# Antibody binding to a DUF4065 domain-containing protein

The target was a DUF4065 domain-containing protein from Lachnospiraceae, whose residues appear without a prefix: MYSALDVSKYIIKRCNETGYTISNLKLQKILYFVQAEFLVCTGRVCFPENIQAWDFGPVVPEVYHRYKVYGSANIPYVRMGCGVRISSRDRELMNGIIDECSQYSASRLVEITHNQDPWRNAYRPYMDNVITPESIKRYFGEE

The starting antibody Fv had heavy (H:) and light (L:) chains, each numbered sequentially: VH: EVQLVESGGGLVQPGGSLRLSCAASGFTSDGGRMDWVRQAPGKGLEWVADVNMDTGKEIYNQRFKGRFTLSVDRSKNTLYLQMNSLRAEDTAVYYCARSPLPAMHMKYWGQGTLVTVSS VL: DIQMTQSPSSLSASVGDRVTITCKASQDVSFYLAWYQQKPGKAPKLLIYSADRLQTGVPSRFSGSGSGTDFTLTISSLQPEDFATYYCQQNRSYPYTFGQGTKVEIK

In silico complex, binder last:
Amino acid sequence: MYSALDVSKYIIKRCNETGYTISNLKLQKILYFVQAEFLVCTGRVCFPENIQAWDFGPVVPEVYHRYKVYGSANIPYVRMGCGVRISSRDRELMNGIIDECSQYSASRLVEITHNQDPWRNAYRPYMDNVITPESIKRYFGEE
Amino acid sequence: EVQLVESGGGLVQPGGSLRLSCAASGFTSDGGRMDWVRQAPGKGLEWVADVNMDTGKEIYNQRFKGRFTLSVDRSKNTLYLQMNSLRAEDTAVYYCARSPLPAMHMKYWGQGTLVTVSS
Amino acid sequence: DIQMTQSPSSLSASVGDRVTITCKASQDVSFYLAWYQQKPGKAPKLLIYSADRLQTGVPSRFSGSGSGTDFTLTISSLQPEDFATYYCQQNRSYPYTFGQGTKVEIK
């Protein structure tokens, strides 16, 4: 289990190394699909921080606020902290999601999440409802 | 409920053409890929091609290059396989499969449509 | 193309037996390997993905192991409904390729 900020740094690093664009909005969607893949594949969360249902889809608030300084622009390379180790197996899992999601625009990923039950069932205007790991696992694991 | 329904199979002479369809229902805008996989009678599985349903990016098994062509009708959520210059060895059951986000594996399969290429 | 070789091509076993099927890739496929079950006249059914991850709804008697080039599907206690043909498939590199299949028959 890793912090959402460390997972975010890994995502940003891979995107910049491979020539994929990565904005704060896209980062949030990739974090969501990484969490979903971990829940389905391992039964456990990748990161413990809550994912909330916002207007533009699932968001990890701590990560959103860390990178909001870049607005809609590409997030530049960020250095991984000393001693941060993501296992070889978990890196392969993350890379698969990063590579696939990078084929989509941020706005298209938002639209996809809007059409899936975890966001749809949690979202209420003017509220920051949590998209629970159980709702994610139920939706993606049952289909 | 996710469902994939193939159609368009049948008997065709060598050198002929067929167009297969795969209609997907039970999901609409959840992204992912769709694949064609075939199985000759009494034989194993062979991957034919896939497409990202959103971007339209197509990747083909080189064995079929120039003869088989994918196309997508996003309004009907339907994948097509145009098969030209058919040969006896193309006789197979053709399956459609789907790999929705985030799972990157052929999770949903149709029941297949039989193509027979014979004189 | 990455060649996938399954062993054995067929086997006979009794209900309750432990069954092991192997799959060897001609090149490193990391963990990008899936196992499918197919019964006569039916479409393949995904059992295992990412080498060792059980698809939802698949009984826990099925398990996968391995990475790189050598992979194993194990059925810990064979049941009557498990008599089928099993295929491995790599999805690391295009074209995706399947093994030739292993037919599991009643003894």
């Amino acid at each position: 289990m890793y912090s959402a900020l460390d997972v975010s740094k890994y995502i940003i690093k891979r995107c910049n190394e491979t020539g994929y664009t990565i904005s704060n909005l896209k980062l949030q969607k990739i974090l969501y699909f990484v969490q979903a893949e971990f829940l389905v594949c391992t039964g456990r969360v990748c990161f413990p921080e809550n994912i909330q249902a916002w207007d533009f889809g699932p968001v990890v608030p701590e990560v959103y606020h860390r990178y909001k300084v870049y607005g809609s622009a590409n997030i530049p390379y960020v250095r991984m902290g000393c001693g941060v180790r993501i296992s070889s197996r978990d890196r392969e899992l993350m890379n698969g999601i990063i590579d696939e999601c990078s084929q989509y625009s941020a706005s298209r990923l938002v639209e996809i999440t809007h059409n899936q039950d975890p966001w749809r069932n949690a979202y209420r205007p003017y509220m920051d409802n949590v998209i629970t790991p159980e709702s994610i696992k139920r939706y993606f694991g049952e289909e | 409920e996710v469902q994939l329904v193939e159609s368009g199979g049948g008997l065709v002479q060598p050198g002929g053409s067929l167009r297969l369809s795969c209609a997907a229902s039970g999901f609409t805008s959840d992204g992912g890929r769709m694949d064609w996989v075939r199985q000759a009678p009494g034989k194993g599985l062979e991957w034919v091609a896939d497409v990202n349903m959103d971007t339209g990016k197509e990747i083909y098994n080189q064995r079929f290059k120039g003869r088989f062509t994918l196309s997508v009708d996003r309004s009907k959520n339907t994948l097509y396989l145009q098969m030209n210059s058919l040969r006896a060895e193309d006789t197979a059951v053709y399956y459609c499969a789907r790999s929705p986000l985030p799972a990157m594996h052929m999770k949903y399969w149709g029941q297949g449509t039989l193509v027979t290429v014979s004189s | 193309d990455i060649q996938m070789t399954q062993s054995p091509s067929s086997l006979s076993a009794s209900v309750g037996d432990r069954v092991t099927i192997t799959c060897k890739a001609s090149q490193d496929v990391s963990f990008y390997l899936a196992w499918y079950q197919q019964k006569p006249g039916k479409a393949p059914k995904l059992l295992i993905y990412s080498a060792d991850r059980l698809q939802t709804g698949v009984p826990s008697r099925f398990s996968g192991s391995g990475s790189g080039t050598d992979f194993t599907l194990t059925i810990s206690s064979l049941q009557p409904e498990d008599f089928a043909t099993y295929y491995c498939q790599q999805n690391r590199s295009y074209p995706y390729t399947f093994g030739q299949g292993t037919k599991v028959e009643i003894k």

Nothing was measured in a laboratory; all structures and outcomes were computed predictions.

## The CDR-H3 tip and the flanking loops

The first mutant combined P to M at position H:102, F to D at L:31 and Y to R at L:32. Benchmarked against the starting design, it ranked far lower for predicted binding. H:P102 had rested against F33, E37 and F140, L:F31 against R89 and L93, and L:Y32 had hydrogen-bonded to the E92 backbone. The mutant could not be placed reliably, so its contacts were unknown.

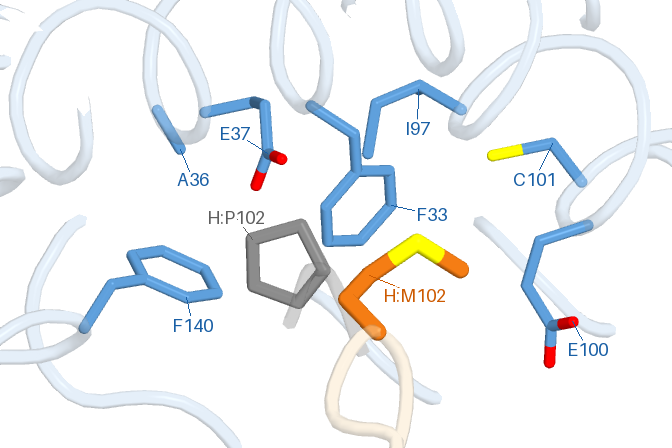
P to M at H:102 is shown near F33, E37 and F140, with the old side chain gray, the new one orange and target residues blue. In every panel, a dashed line is a polar contact in that particular model; some don't hold up in repeat predictions, and the text doesn't count them.

Next came D to T at position H:54, K to V at H:107 and D to Y at L:52. The predicted call was much worse. H:D54 and L:D52 had formed salt bridges with R108 and R89, while H:K107 had hydrogen-bonded to the backbone of F140 and E143. No dependable pose emerged, but neutral replacements could not have preserved the charge pairs.

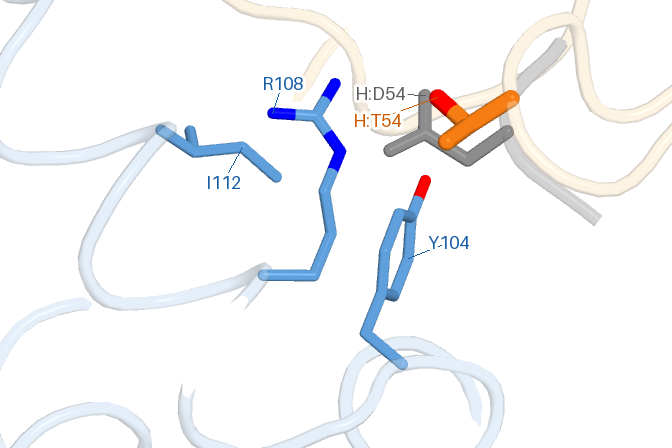
D to T at H:54 is overlaid on the earlier pose near Y104, R108 and I112.

Another mutant carried G to L at position H:32, Y to L at L:32 and D to E at L:52. In the modelled complex, it bound less favorably than the starting design, and its placement was uncertain. The backbone of H:G32 had hydrogen-bonded to Y104, where a leucine may have been too bulky. Leucine at L:32 also lacked the hydroxyl available for bonding to E92.

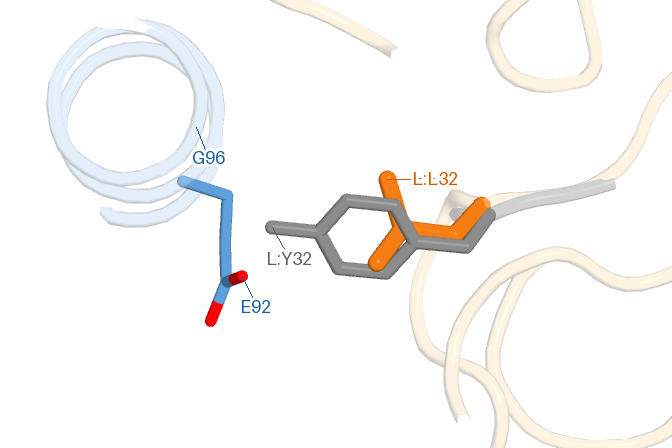
Y to L at L:32 is overlaid on the earlier pose beside E92 and G96.

## The edges near E92, E142 and E143

Y to E at position H:108 was paired with S to Q at L:30. With the starting design as the baseline, the pair lowered predicted affinity. H:Y108 had lain against E143, and L:S30 had only grazed E92. The new pose was unresolved, although putting a glutamate beside E143 could have caused repulsion.

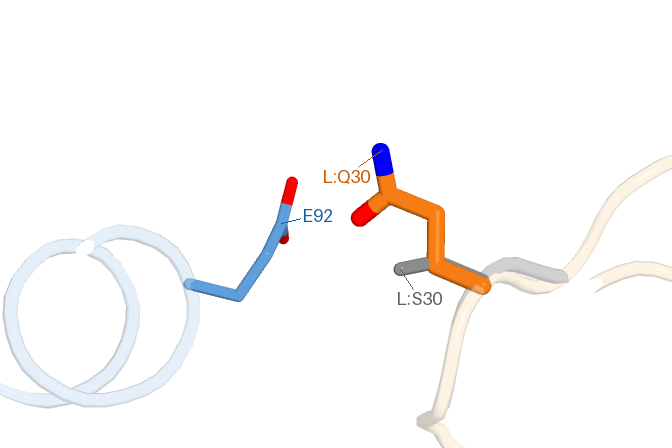
S to Q at L:30 is overlaid on the earlier pose next to E92.

The following mutant combined Y to K at position L:32 with T to Y at L:56. The computed verdict was a gain in affinity, and this became the best design so far. L:K32 gave up the tyrosine's backbone hydrogen bond and only brushed E92. In CDR-L2, L:Y56 traded a hydrogen bond to the G141 backbone for packing against E142. The ring's broader surface may have helped, but neither substitution was tested alone.

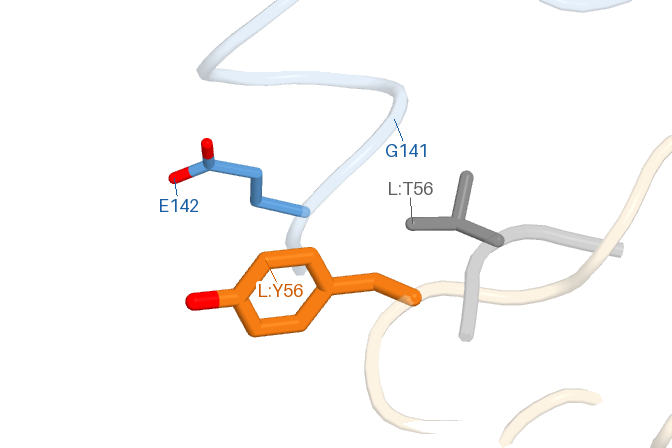
T to Y at L:56 is shown beside G141 and E142.

## The heavy chain around F33 and R108

R to K at position H:33, L to R at H:101 and P to T at H:102 were then introduced together. They made the binder much less sticky in the model than the best design so far, with no trustworthy pose. H:R33 had formed a salt bridge with E100 and a hydrogen bond with Q103. H:L101 and H:P102 had both touched F33, a nonpolar surface that probably suited charged or polar replacements poorly.

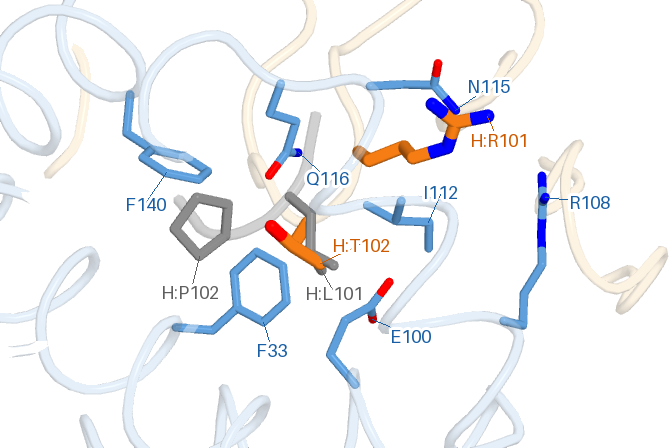
L to R at H:101 and P to T at H:102 are shown near F33, E100 and F140.

L to V at position H:101 came with K to R at L:32. Set against the best design so far, this mutant ranked far lower for predicted binding. Both substitutions preserved chemical class, yet the complex could not be modelled confidently. The shorter valine may have fallen short of F33, whereas the faint earlier contact between L:K32 and E92 offered little explanation.

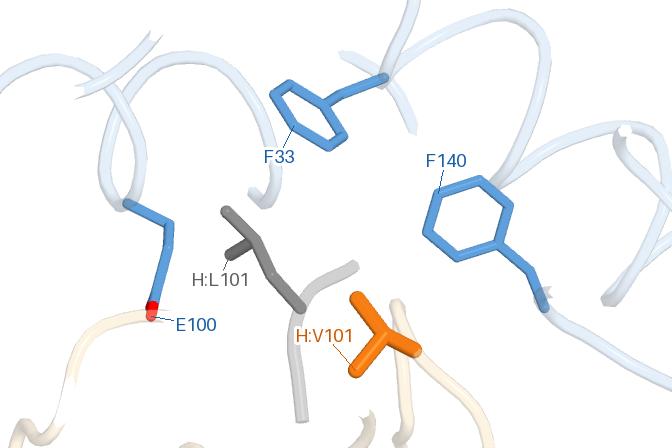
L to V at H:101 is shown with F33, E100 and F140.

The next mutant carried S to F at position H:29, S to A at L:30 and N to Y at L:91. The predicted call was better, and all three were carried forward. H:S29 had hydrogen-bonded to R108, and H:F29 did so through its backbone. L:A30 settled more firmly against E92, while L:91 made no persistent target contact before or after. Elsewhere, H:D30 gained a hydrogen bond to Y139, but H:P102 lost touch with A36 and E37, and H:K107 stopped packing against E143. These mixed shifts singled out no cause.

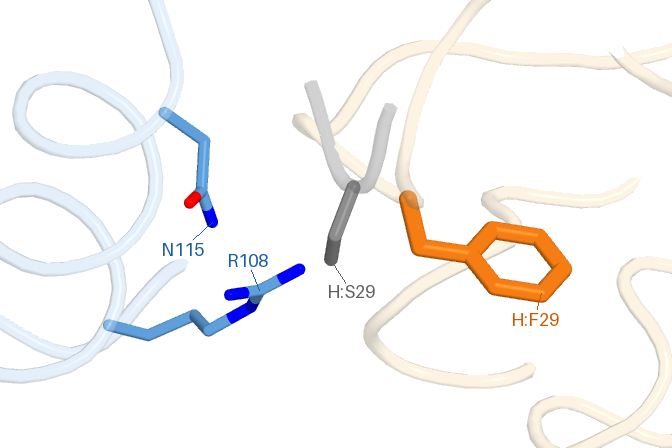
S to F at H:29 is shown beside R108 and N115.

## The light chain along R89, E92 and C41

F to Q at position L:31, R to H at L:53 and R to M at L:92 were tested together. In the computed complex, this mutant bound far less favorably than the best design so far. L:F31 had covered R89, E92 and L93, whereas glutamine merely skimmed R89. L:M92 lost the arginine's salt bridge with the target's E92, and L:K32 also stopped packing there. L:H53 kept the contact with C41, added a hydrogen bond to its backbone and reached T42, which apparently did not compensate.

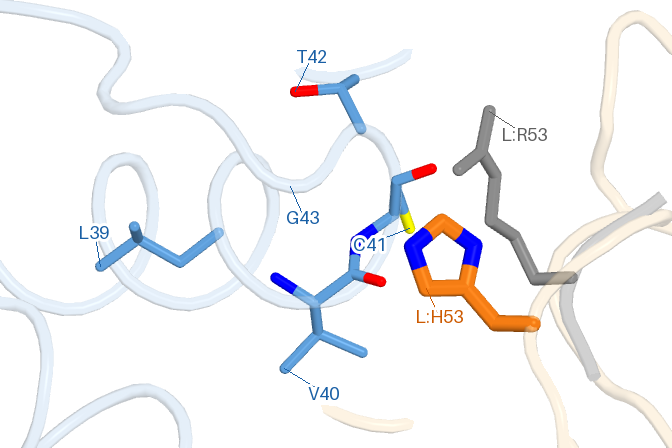
R to H at L:53 is shown beside V40, C41 and T42.

## CDR-H2 against E100, Q103 and Y104

N to I at position H:52 was combined with M to Y at H:104. Relative to the best design so far, the pair lowered predicted affinity. H:N52 had hydrogen-bonded to Q103 and Y104, but isoleucine could only lean against them. H:Y104 lost the methionine's contact with G96. H:R33 and H:T55 also let go of Q103, and H:D30 of Y139. Despite new contacts, including a hydrogen bond from H:K57 to Q103, the disturbed polar network probably cost more than was gained.

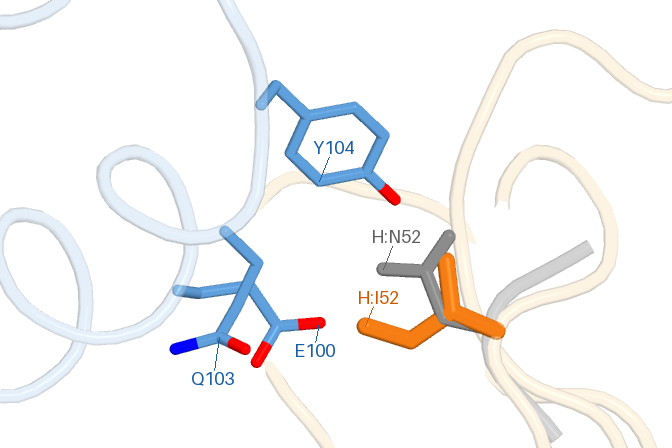
N to I at H:52 is shown facing E100, Q103 and Y104.

Another mutant paired F to H at position H:29 with N to E at H:52. The computed verdict was a large loss in affinity. H:E52 kept the hydrogen bond to Y104, but lost the one to Q103 and brought a negative charge close to E100. H:H29 no longer bonded to R108, and H:D30 lost its bond to Y139, although H:Y108 gained one to the E143 backbone. Both H:52 mutants suggested that this site preferred a neutral, polar side chain.

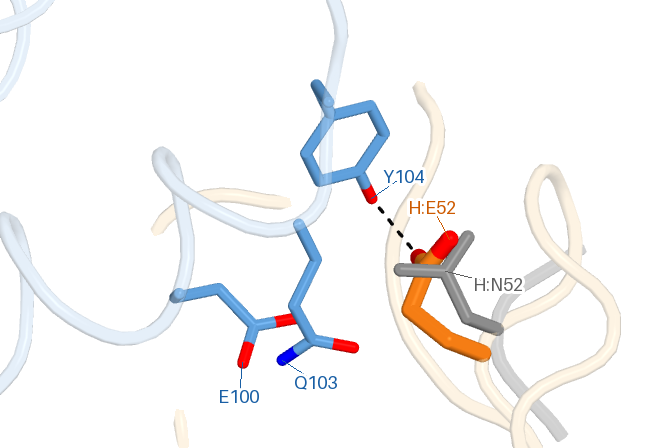
N to E at H:52 is shown facing E100, Q103 and Y104.

## The F33 and F140 patch and its surroundings

P to A at position H:102 accompanied a reversion, Y to T at L:56. Together they left the modelled binder far less sticky than the best design so far. Alanine touched A36 and F140 but lost proline's contacts with F33 and I97, and L:T56 scarcely reached G141 and E142. H:K107 gained a bond to the G141 backbone, while H:R33 released Q103 and L:K32 released E92. Shrinking both side chains plausibly left too little surface buried.

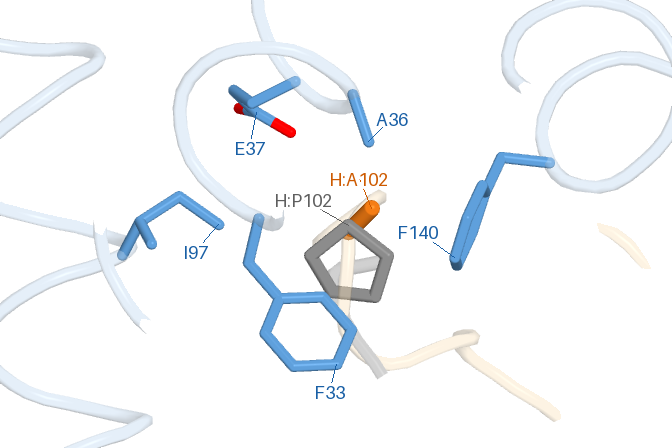
P to A at H:102 is shown among F33, A36, I97 and F140.

G to A at position H:31, L to M at H:101 and S to D at L:50 followed. Compared with the best design so far, the mutant ranked far lower for predicted binding and had no reliable pose. H:L101 had packed against F33 and I112. H:G31 had lain lightly against Y104, R108 and I112, and L:S50 against C41 and R89. These contacts did not explain so large a drop.

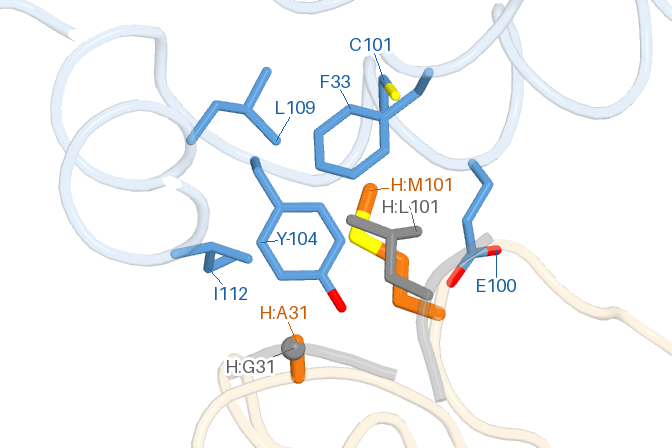
G to A at H:31 and L to M at H:101 are shown near F33, Y104 and I112.

G to S at position H:32 was paired with K to L at L:32. The predicted call was much worse, again without a settled pose. H:G32 had bonded to Y104 through its backbone, and even serine may have crowded that approach. Leucine also removed a positive charge that had rested against the acidic E92.

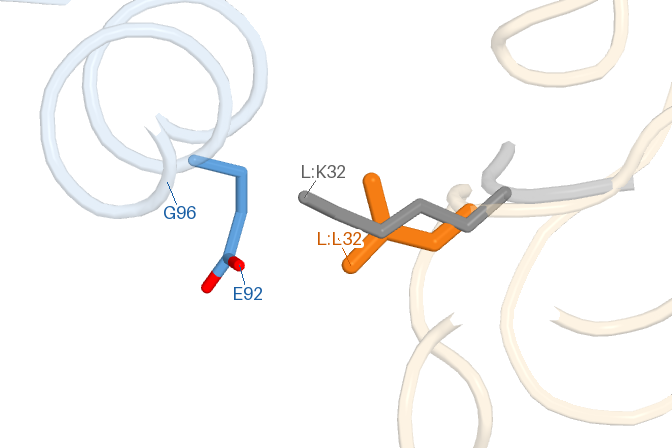
K to L at L:32 is shown beside E92 and G96.

P to I at position H:102 was tested alone. In the modelled complex, it bound more favorably than the best design so far and took its place. Isoleucine kept F33 and F140 and exchanged I97 for A36 and V40. H:A103 gained a backbone hydrogen bond to E37, and H:N52 a hydrogen bond to E100, although L:K32 stopped packing on E92. The branched, nonpolar side chain probably filled this patch better. Methionine, also nonpolar, had appeared only alongside other substitutions, so its own effect remained unknown.

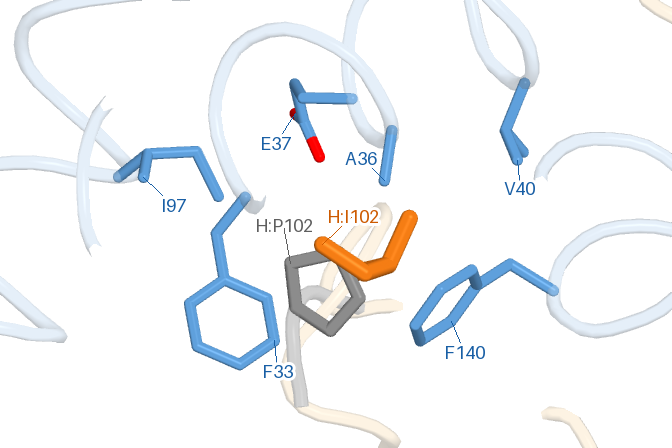
P to I at H:102 is shown among F33, A36, V40 and F140.

## Charged positions in CDR-H1 and the light chain

R to K at position H:33 came with K to Y at L:32. Taking the best design so far as the baseline, they sharply lowered predicted affinity. H:K33 held neither the salt bridge with E100 nor the hydrogen bond to Q103, suggesting that arginine's reach and shape mattered beyond its charge. H:N52 also lost its bond to E100, and H:D30 its contact with Q116. L:Y32 restored the hydrogen bond to the E92 backbone without rescuing the mutant.

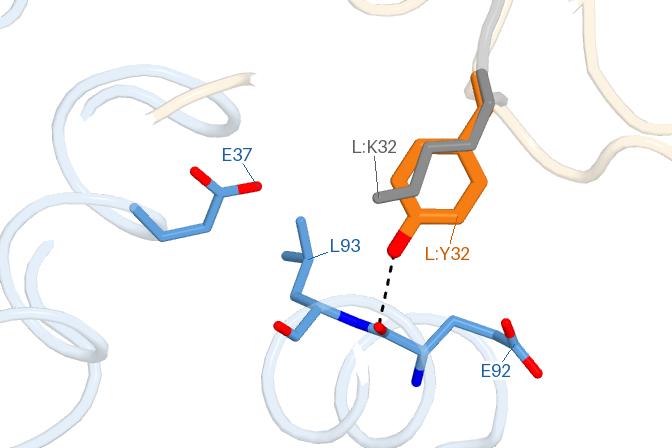
K to Y at L:32 is shown near E37, E92 and L93.

D to N at position H:30, S to R at L:50 and D to N at L:52 were also combined. The computed verdict was a large loss in affinity, with no credible pose. H:D30 had packed against Q116, while L:S50 and L:D52 had only brushed C41 and R89, respectively. All three substitutions made the binder more positive, and those in CDR-L2 may have repelled R89.

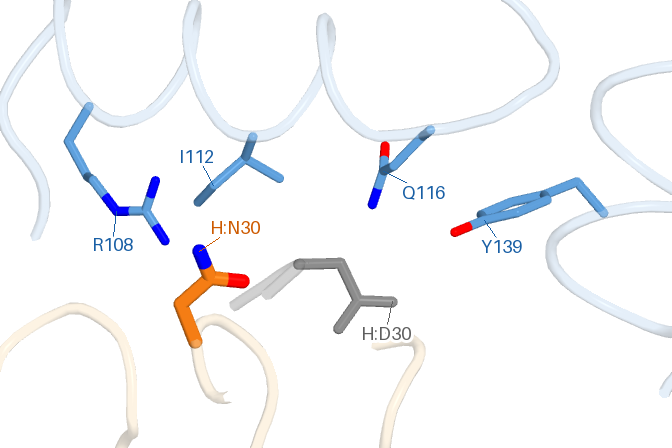
D to N at H:30 is overlaid on the earlier pose near R108, Q116 and Y139.

## What the target favored

The best design overall carried H:F29, H:I102, L:A30, L:K32, L:Y56 and L:Y91. Its interface was modelled confidently, and its predicted binding was far better than the starting design's.

Its sequence was: VH: EVQLVESGGGLVQPGGSLRLSCAASGFTFDGGRMDWVRQAPGKGLEWVADVNMDTGKEIYNQRFKGRFTLSVDRSKNTLYLQMNSLRAEDTAVYYCARSPLIAMHMKYWGQGTLVTVSS VL: DIQMTQSPSSLSASVGDRVTITCKASQDVAFKLAWYQQKPGKAPKLLIYSADRLQYGVPSRFSGSGSGTDFTLTISSLQPEDFATYYCQQYRSYPYTFGQGTKVEIK

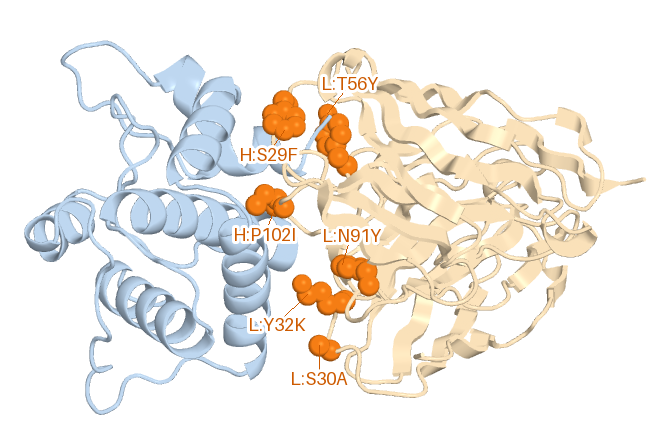
The whole final complex is shown with the target pale blue, the binder pale orange and the side chains that differ from the start as orange spheres.

The predictions favored nonpolar packing from CDR-H3, with leucine at H:101 against F33 and isoleucine at H:102 against F33, A36, V40 and F140. Only the latter was supported by an isolated substitution. Around E100, Q103, Y104 and R108, they favored glycine at H:32, arginine at H:33, neutral hydrogen-bonding asparagine at H:52 and aspartate at H:54. On the light chain, they favored aromatic rings at L:31 and L:56, with a positive L:R92 opposite E92.

They argued against shrinking H:101 or H:102, enlarging H:G32, replacing H:R33 with lysine, placing acids near E100 or E143, and adding positive charge near R89. Because those changes all came in combinations, each warning remained an inference.